# Designing a minibinder against HI_1333: a review of the substitutions

The target is HI_1333, an RNA-binding protein from Haemophilus influenzae. The binder is an 82-residue helical minibinder. Every structure and every binding outcome below is computed, not measured.

Target sequence: MTTLSTKQKQFLKGLAHHLNPVVMLGGNGLTEGVLAEIENALNHHELIKVKVAGADRETKQLIINAIVRETKAAQVQTIGHILVLYRPSEEAKIQLPRK

Starting design: SSSGKKEIRQFENALSTVEFILRRHPDSEETEKFLEIFYRIVQRRIKSTDDPEVKKELEKYEKKLVKLIEKYEKRKKKKKRR

Here is the predicted structure of the unmutated complex.
């Protein structure tokens, strides 16, 4: 489980601002294929955007919570249907500010 | 309606996600929480919606969720006896 301070989240939000979603949940929600796409994107980029849609706030949050659980990534931000995730790789390509 | 079909699809996506979690983590307490949360969301929407097509489809999902919850409870009881 990746834990971020408020300062670190704000730093990552700034980096994420210019990113486009790299994964979109399709008609079957979270699947083995979608999870593999998210895992691969996190390993390659560490900081990604995933497009998540739900019928209401609670349905969307349920799907987001599932993604966070399965990837053990940090939830940096959620804006509308966009989930911003961060998970450091062993090489720590992104350098976080101190806590 | 088009709006109703979008809503049904979004609930179907959520159901599929919950089923995926159940398959990966059949014995986890967190899985039980996903089942119960989604069940409550579905029940609330059945009561609040004015769209009969949405209500009909969500009632199908509610019945499926009852079965999944019962299956999970049966597995939990067998594990606890050990």
């Amino acid at each position: 489980m990746t834990t971020l301070s408020t300062k670190q989240k704000q730093f990552l939000k700034g980096l994420a601002h210019h990113l486009n979603p790299v994964v979109m949940l399709g008609g079957n929600g979270l699947t083995e294929g979608v999870l593999a796409e998210i895992e691969n994107a996190l390993n390659h980029h560490e900081l990604i955007k995933v497009k998540v849609a739900g019928a209401d706030r609670e349905t969307k949050q349920l799907i987001i919570n599932a993604i966070v659980r399965e990837t053990k990534a940090a939830q940096v931000q959620t804006i509308g249907h966009i989930l911003v995730l961060y998970r450091p790789s062993e090489e720590a390509k992104i350098q976080l500010p101190r806590k | 309606s088009s709006s109703g079909k979008k809503e049904i699809r979004q609930f179907e996506n959520a159901l599929s996600t919950v089923e995926f979690i159940l398959r990966r983590h059949p014995d986890s307490e967190e899985t039980e929480k996903f089942l119960e949360i989604f069940y409550r969301i579905v029940q609330r929407r059945i009561k609040s919606t004015d769209d009969p097509e949405v209500k009909k489809e969500l009632e199908k999902y509610e019945k499926k969720l009852v079965k999944l919850i019962e299956k999970y409870e049966k597995r939990k009881k067998k594990k606890k006896r050990r």

The site combines two target loops, Gly27 to Thr31 and Gly54 to Asp56, with helical residues on either side: Glu32 and Leu35, then Glu58 to Glu70. It offers a greasy patch around Leu30, Leu62, Ile63 and Ala66, acidic side chains at Glu32, Asp56, Glu58 and Glu70, and one prominent base, Arg69. In the starting model, the binder's helix 1 runs past both loops, while its helix 2 covers Leu62 and its neighbors. Each variant below is compared with the current lead, which at first is the starting design.

## Phenylalanine 20 to tyrosine, phenylalanine 34 to methionine, arginine 44 to valine

Binder Phe20, on helix 1, lies against the target's Leu30, Thr31, Glu32 and Leu35. On helix 2, Phe34 covers the target's Leu62, Asn65 and Ala66, and Arg44 forms a salt bridge with the target's Glu58.

Together, these substitutions are predicted to reduce affinity for the target by a large margin, so the lead stands. Tyr20 keeps all four contacts, Met34 loses Asn65, and Val44 reaches nothing steadily. Valine has no charge to offer Glu58, which may contribute, but the three effects cannot be separated.

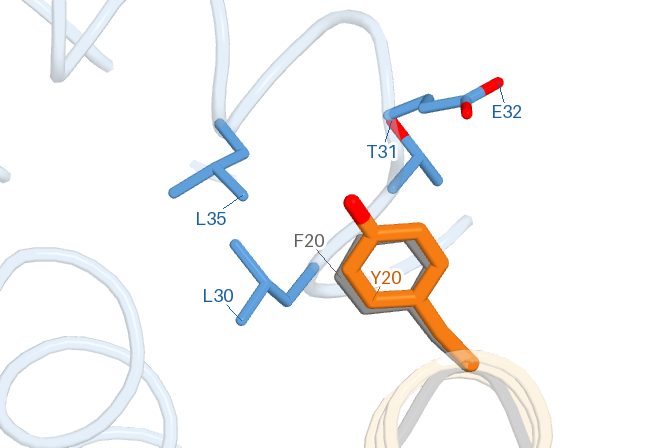
Phenylalanine 20 to tyrosine beside the target's Leu30, Thr31, Glu32 and Leu35, with the old side chain gray, the new one orange and target residues blue. Dashes in these pictures mark polar contacts in a single prediction; the description keeps to bonds found in a majority of the models.

## Phenylalanine 20 to asparagine

This substitution stands alone at binder position 20, where the phenylalanine ring rests on the target's Leu30, Thr31, Glu32 and Leu35.

Variant phenylalanine 20 to asparagine, scored against the target: a large predicted loss in affinity. The lead is unchanged. The model does not place the complex reliably, so no new contacts can be read. A likely reason is that small, polar asparagine cannot replace the ring's greasy surface near Leu30 and Leu35.

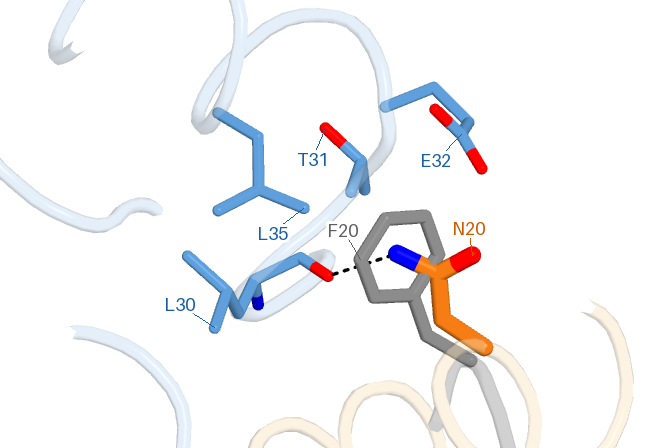
Phenylalanine 20 to asparagine, near the target's Leu30, Thr31, Glu32 and Leu35.

## Threonine 17 to methionine

Binder Thr17, in the middle of helix 1, touches the target's Leu30 and Ile63, and its side chain hydrogen-bonds to the backbone of Leu30.

With methionine 17 installed, the binder is predicted to prove far inferior, and the lead is kept. The modelled interface is too uncertain to supply replacement contacts. Methionine is bulkier and lacks threonine's hydroxyl, so it probably gives up the hydrogen bond to Leu30.

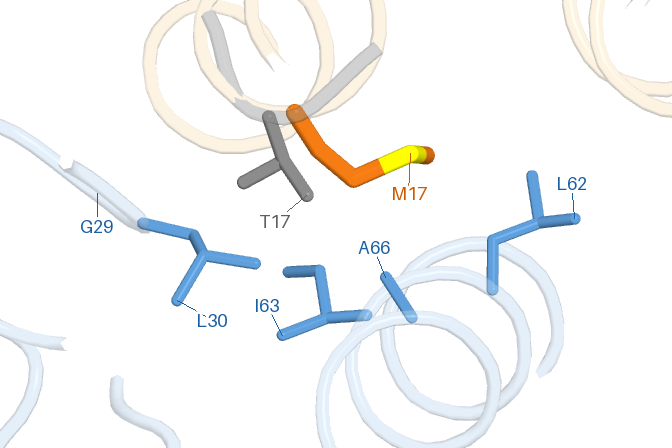
Threonine 17 to methionine, near the target's Gly29, Leu30, Leu62, Ile63 and Ala66.

## Asparagine 13 to aspartate, isoleucine 21 to leucine

Binder Asn13 lies against the target's Gly27, and its side chain hydrogen-bonds to the backbone of Gly26. One face further along helix 1, Ile21 contacts the target's Ala66 and Glu70.

The verdict on this double variant is a severely impaired binder, as modelled, and it is not carried forward. Asp13 moves its hydrogen bonding to the backbone of the target's Asn28 and Gly29, while Leu21 keeps Ala66 but loses Glu70. Binder Phe20 gains contact with Glu70. The contacts are rearranged more than lost, and they don't explain so large a drop or show which substitution drives it.

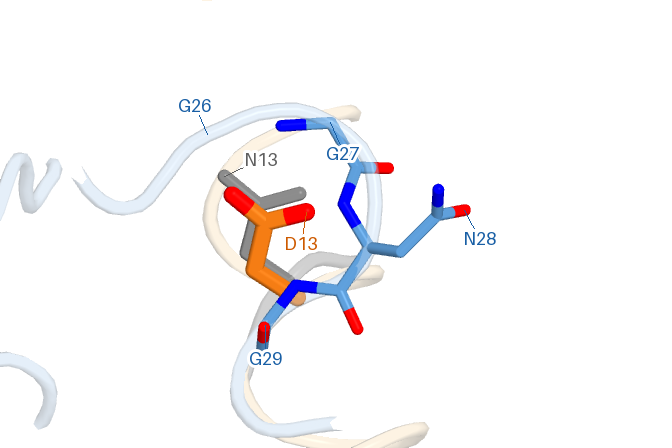
Asparagine 13 to aspartate at the target's glycine-rich loop, with Gly26, Gly27, Asn28 and Gly29.

## Phenylalanine 11 to glutamate, phenylalanine 34 to leucine

Binder Phe11, near the start of helix 1, sits on the target's Ala55. Phe34, on helix 2, covers the target's Leu62, Asn65 and Ala66.

Applied together, these substitutions are predicted to be strongly detrimental to binding the target, and the lead remains. Neither new side chain is placed dependably. Both changes remove an aromatic ring, and one adds a negative charge beside nonpolar Ala55. Either could plausibly hurt, and the pair does not reveal the share of each.

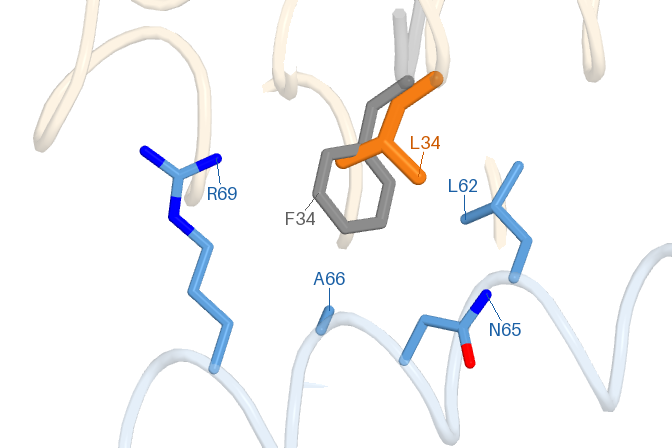
Phenylalanine 34 to leucine, near the target's Leu62, Asn65, Ala66 and Arg69.

## Histidine 25 to tryptophan

Binder His25 occupies the loop after helix 1. It lies against the target's Arg69 and hydrogen-bonds to Glu70.

Relative to the current lead, tryptophan 25 is predicted to make the interaction with the target weaker, so histidine stays. The binder shifts in the model: Trp25 contacts Leu35, Ala66 and Glu70, but the hydrogen bond and the Arg69 contact are gone. Elsewhere, Thr17 loses Leu30 and Ile21 loses Glu70. Tryptophan's bulk probably forces this compromise.

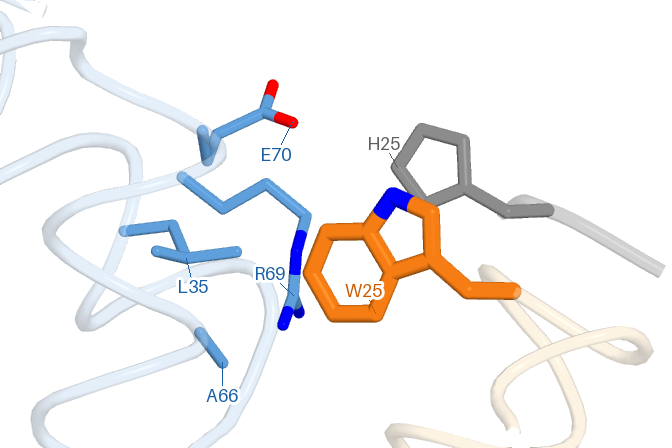
Histidine 25 to tryptophan, with the target's Leu35, Ala66, Arg69 and Glu70.

## Histidine 25 to glycine

The same loop position now goes to the other extreme of size, giving up the histidine that meets the target's Arg69 and Glu70.

The histidine 25 to glycine substitution is predicted to reduce affinity for the target greatly, and the lead holds. The model offers no dependable arrangement to inspect. Glycine has no side chain with which to replace the hydrogen bond to Glu70 or the contact with Arg69, a likely part of the loss.

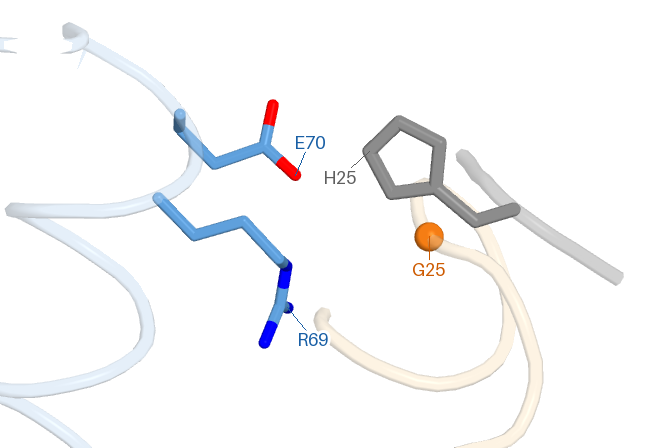
Histidine 25 to glycine, near the target's Arg69 and Glu70.

## Glutamate 7 to glutamine

Binder Glu7, at the beginning of helix 1, is on the rim of the interface, with only a faint contact to the target's Ala55.

Variant glutamate 7 to glutamine, scored against the target: no predicted change in affinity. It is not adopted. Gln7 has no steady contact, although binder Gln10 and Arg45 both pick up the target's Asp56, Arg45 through a salt bridge. The simplest inference is that a side chain with so little to do can change at little cost.

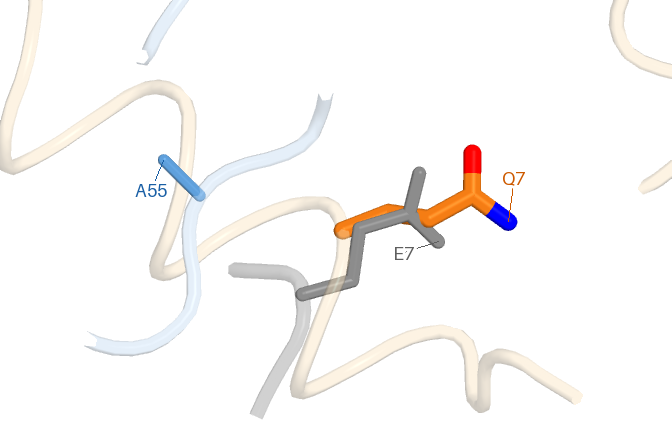
Glutamate 7 to glutamine, near the target's Ala55.

## Phenylalanine 11 to tyrosine

Binder Phe11 still rests on the target's Ala55. This substitution keeps the aromatic ring and adds a hydroxyl.

With tyrosine 11 installed, the binder is predicted to prove superior, and this variant becomes the current lead. Tyr11 retains Ala55, adds contact with Thr59 and hydrogen-bonds to Asp56. The likely gain is a polar group beside an acidic residue without loss of the ring.

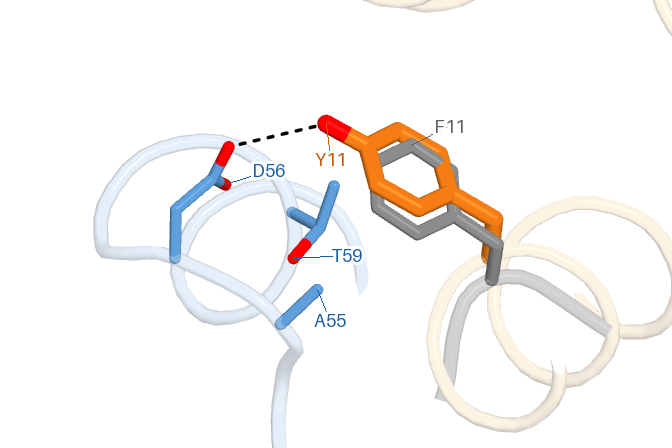
Phenylalanine 11 to tyrosine, with the target's Ala55, Asp56 and Thr59.

## Glutamine 10 to lysine, alanine 14 to glycine

In the new lead, binder Gln10 touches the target's Gly54 and Ala55, and its side chain hydrogen-bonds to the backbone of Gly54. Ala14, one turn along, only grazes Thr59 and Ile63.

The verdict on this double variant is an equivalent binder, by prediction, and it is not carried forward. Lys10 keeps Ala55 alone, and Gly14 still grazes the same residues. Tyr11 trades its hydrogen bond for a looser contact with Asp56, while Asn13 gains a backbone hydrogen bond with Gly27. Gains and losses may roughly cancel.

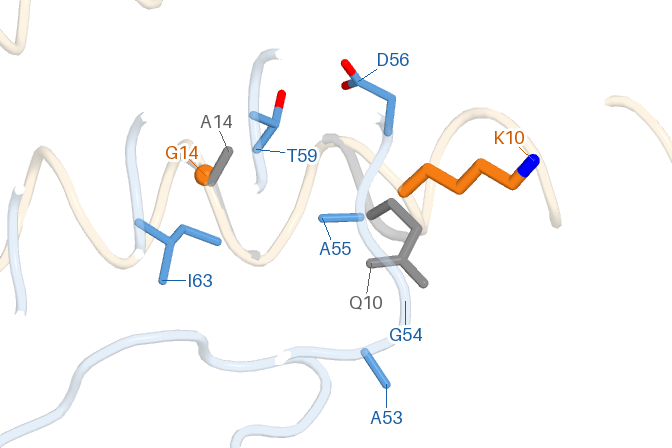
Glutamine 10 to lysine and alanine 14 to glycine, with the target's Ala53, Gly54, Ala55, Asp56, Thr59 and Ile63.

## Arginine 24 to glutamine

Binder Arg24, near the end of helix 1, forms salt bridges with the target's Glu32 and Glu70.

Applied to this binder, arginine 24 to glutamine is predicted to be detrimental to binding the target, and arginine is retained. Gln24 makes only a marginal contact with Glu70. The probable cause is lost charge: glutamine is polar but neutral, so it cannot form a salt bridge with either glutamate.

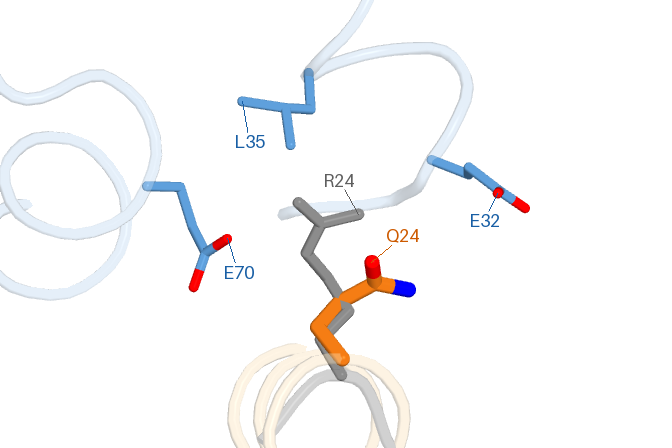
Arginine 24 to glutamine, with the target's Glu32, Leu35 and Glu70.

## Glutamine 10 to lysine, asparagine 13 to glycine, leucine 68 to methionine

Lysine 10 returns in new company. Binder Gln10 holds the target's Gly54 and Ala55, Asn13 touches Gly27, and Leu68, on helix 3, has no steady contact with the target.

Relative to the current lead, this trio is predicted to make the interaction with the target stronger, and it becomes the new lead. Lys10 now reaches Asp56 as well, and its backbone hydrogen-bonds to Thr59. Gly13 forms a backbone hydrogen bond with Gly27; Met68 touches nothing. Lysine's positive charge near Asp56 may help, but the gain belongs to the trio.

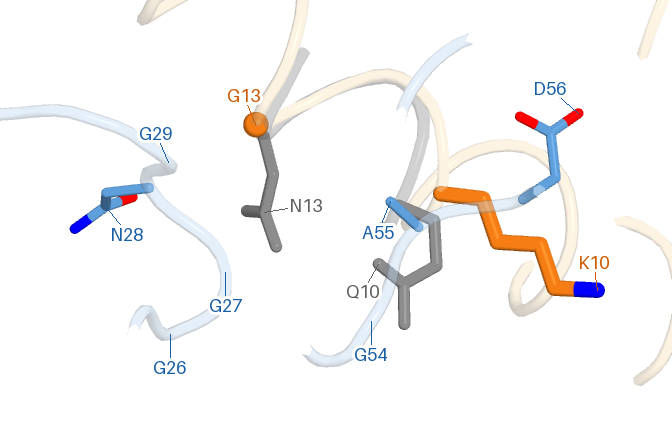
Glutamine 10 to lysine and asparagine 13 to glycine, with the target's Gly26, Gly27, Asn28, Gly29, Gly54, Ala55 and Asp56.

## Valine 18 to alanine, phenylalanine 20 to glutamine

Binder Val18 contacts the target's Leu62, and Phe20 covers Leu30, Thr31, Glu32 and Leu35.

This pair of substitutions is predicted to reduce affinity for the target, so the lead is unchanged. Ala18 loses its steady contact. Gln20 keeps only Glu32, to which it hydrogen-bonds, and Ile21 drops away from Ala66 and Glu70. Less greasy surface is a plausible reason, though the two changes are not separated.

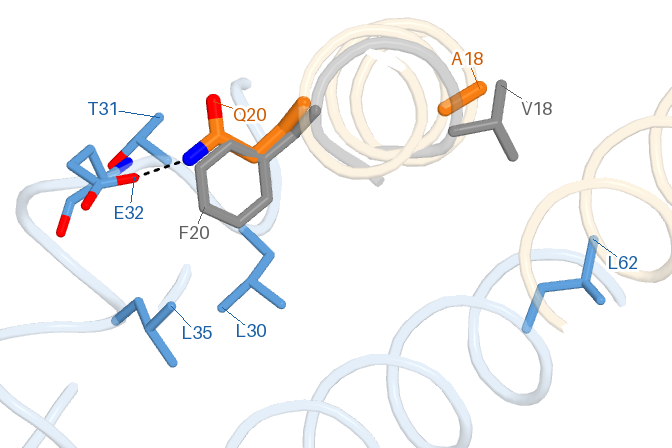
Valine 18 to alanine and phenylalanine 20 to glutamine, with the target's Leu30, Thr31, Glu32, Leu35 and Leu62.

## Serine 16 to tyrosine

Binder Ser16, on helix 1, lies against the target's Asn28.

Variant serine 16 to tyrosine, scored against the target: no predicted change in affinity. Serine stays in the lead. Tyr16 touches Asn28 and nothing more, so the added ring apparently finds no further surface to use.

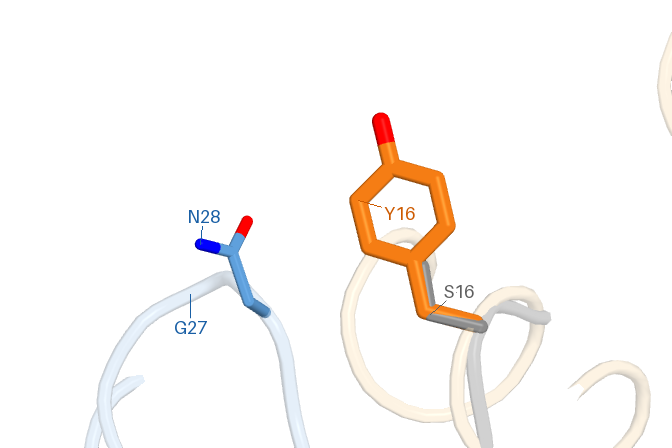
Serine 16 to tyrosine, with the target's Gly27 and Asn28.

## Glutamate 12 to glutamine, alanine 14 to glycine

Glycine 14 is tried again, now beside a change at position 12. Binder Glu12 has a slight contact with the target's Gly27, and Ala14 sits on Thr59.

With both substitutions installed, the binder is predicted to prove superior, and this variant becomes the current lead. Gln12 hydrogen-bonds to Asn28, and Gly14 lightly touches Thr59, Leu62 and Ile63. Lys10 now makes a backbone hydrogen bond with Asp56 instead of Thr59, and Tyr11 moves from Thr59 to Asp56. The new bond from Gln12 may contribute, but the pair shares the credit.

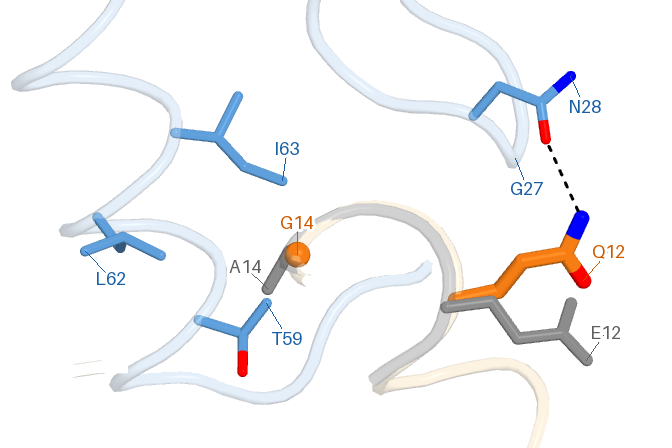
Glutamate 12 to glutamine and alanine 14 to glycine, with the target's Gly27, Asn28, Thr59, Leu62 and Ile63.

## Serine 16 to arginine

Position 16 is revisited with a long, charged side chain in place of the serine that meets the target's Asn28.

The verdict on the arginine 16 variant is an equivalent binder, as predicted, and serine is kept. Arg16 contacts Asn28 just as serine does. It gains no salt bridge, which may be why its charge brings no benefit.

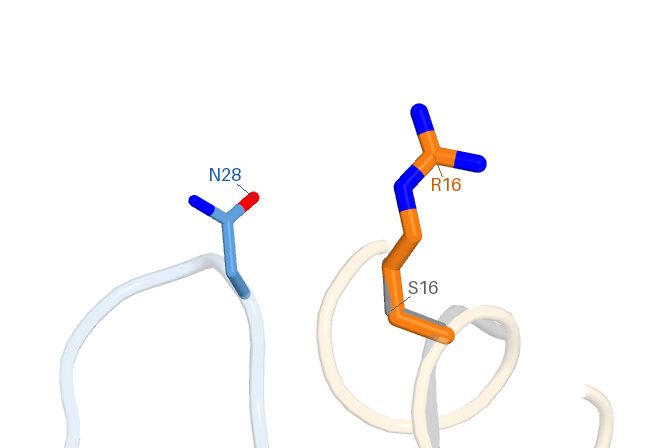
Serine 16 to arginine, with the target's Asn28.

## Tyrosine 11 to serine

Binder Tyr11 now lies against the target's Asp56. Serine keeps a hydroxyl but removes the ring.

Applied to this binder, tyrosine 11 to serine is predicted to be strongly detrimental to binding the target, and the lead stands. Ser11 has no steady contact, and Lys10 loses both Ala55 and Asp56. New contacts appear elsewhere, including a salt bridge from Arg23 to Glu32, without compensating. Serine is probably too small to do the ring's work.

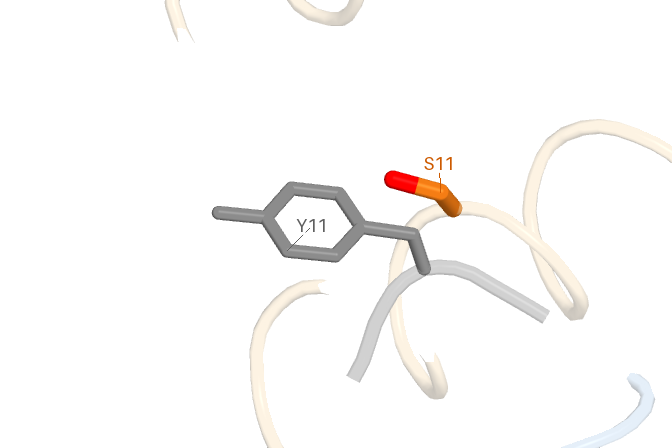
Tyrosine 11 to serine, with the old binder laid onto the new pose and no target residue close enough to be drawn.

## Lysine 10 to isoleucine

Binder Lys10 touches the target's Ala55 and Asp56 and makes a backbone hydrogen bond with Asp56.

Relative to the current lead, isoleucine 10 is predicted to make the interaction with the target weaker, so lysine remains. Ile10 keeps Ala55 but loses Asp56 entirely. An uncharged, greasy side chain is likely a poorer partner for an acidic residue.

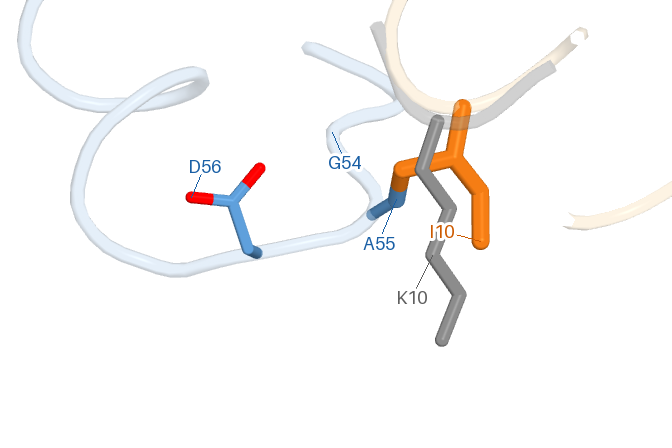
Lysine 10 to isoleucine, with the target's Gly54, Ala55 and Asp56.

## The overall best design

The best design is the glutamine 12 and glycine 14 variant, which also carries Lys10, Tyr11, Gly13 and Met68. Its predicted binding is far better than that of the starting design, and its modelled interface is confident.

Final design: SSSGKKEIRKYQGGLSTVEFILRRHPDSEETEKFLEIFYRIVQRRIKSTDDPEVKKELEKYEKKLVKMIEKYEKRKKKKKRR

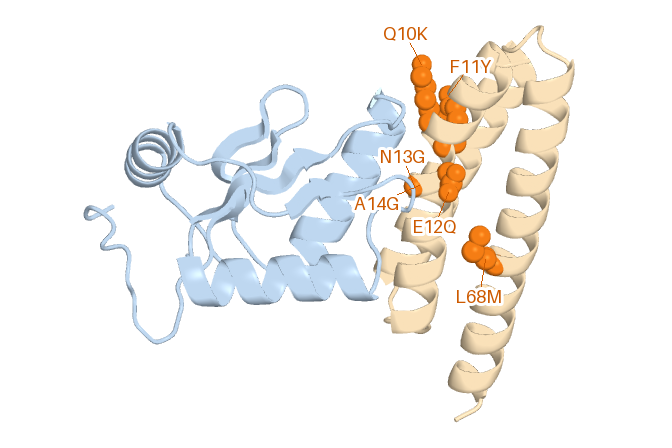
The whole final complex, with the target pale blue, the binder pale orange and the side chains that differ from the start shown as orange spheres.

## What this target wants from a binder

The predictions favor an aromatic side chain at position 11, beside the target's Ala55 and Asp56. Tyrosine improves on phenylalanine there, and serine is much worse. Position 20 favors phenylalanine over Leu30 and Leu35: asparagine alone is costly, and tyrosine and glutamine appear only in losing combinations. Phe34 also looks worth keeping over Leu62 and Ala66, though methionine and leucine were never tested there alone.

Charge should answer charge. Arg24 suits Glu32 and Glu70, and Lys10 beside Asp56 is preferred to isoleucine. Lysine's advantage over glutamine is less certain, since it was seen only in combinations. Arg44 opposite Glu58 fits the same logic but was not isolated.

Thr17 and His25 are best left alone. Methionine is a poor replacement for the threonine at Leu30, and both tryptophan and glycine fall short of the histidine at Arg69 and Glu70.

Near the glycine-rich loop, Gln12, Gly13 and Gly14 are all compatible with the best design, but none has a proven benefit of its own. Positions 7 and 16 tolerate the changes tried, so they are reasonable places to adjust other properties. What to avoid is trimming the aromatic contacts, neutralizing the bases that face acidic residues, or crowding the loop at position 25.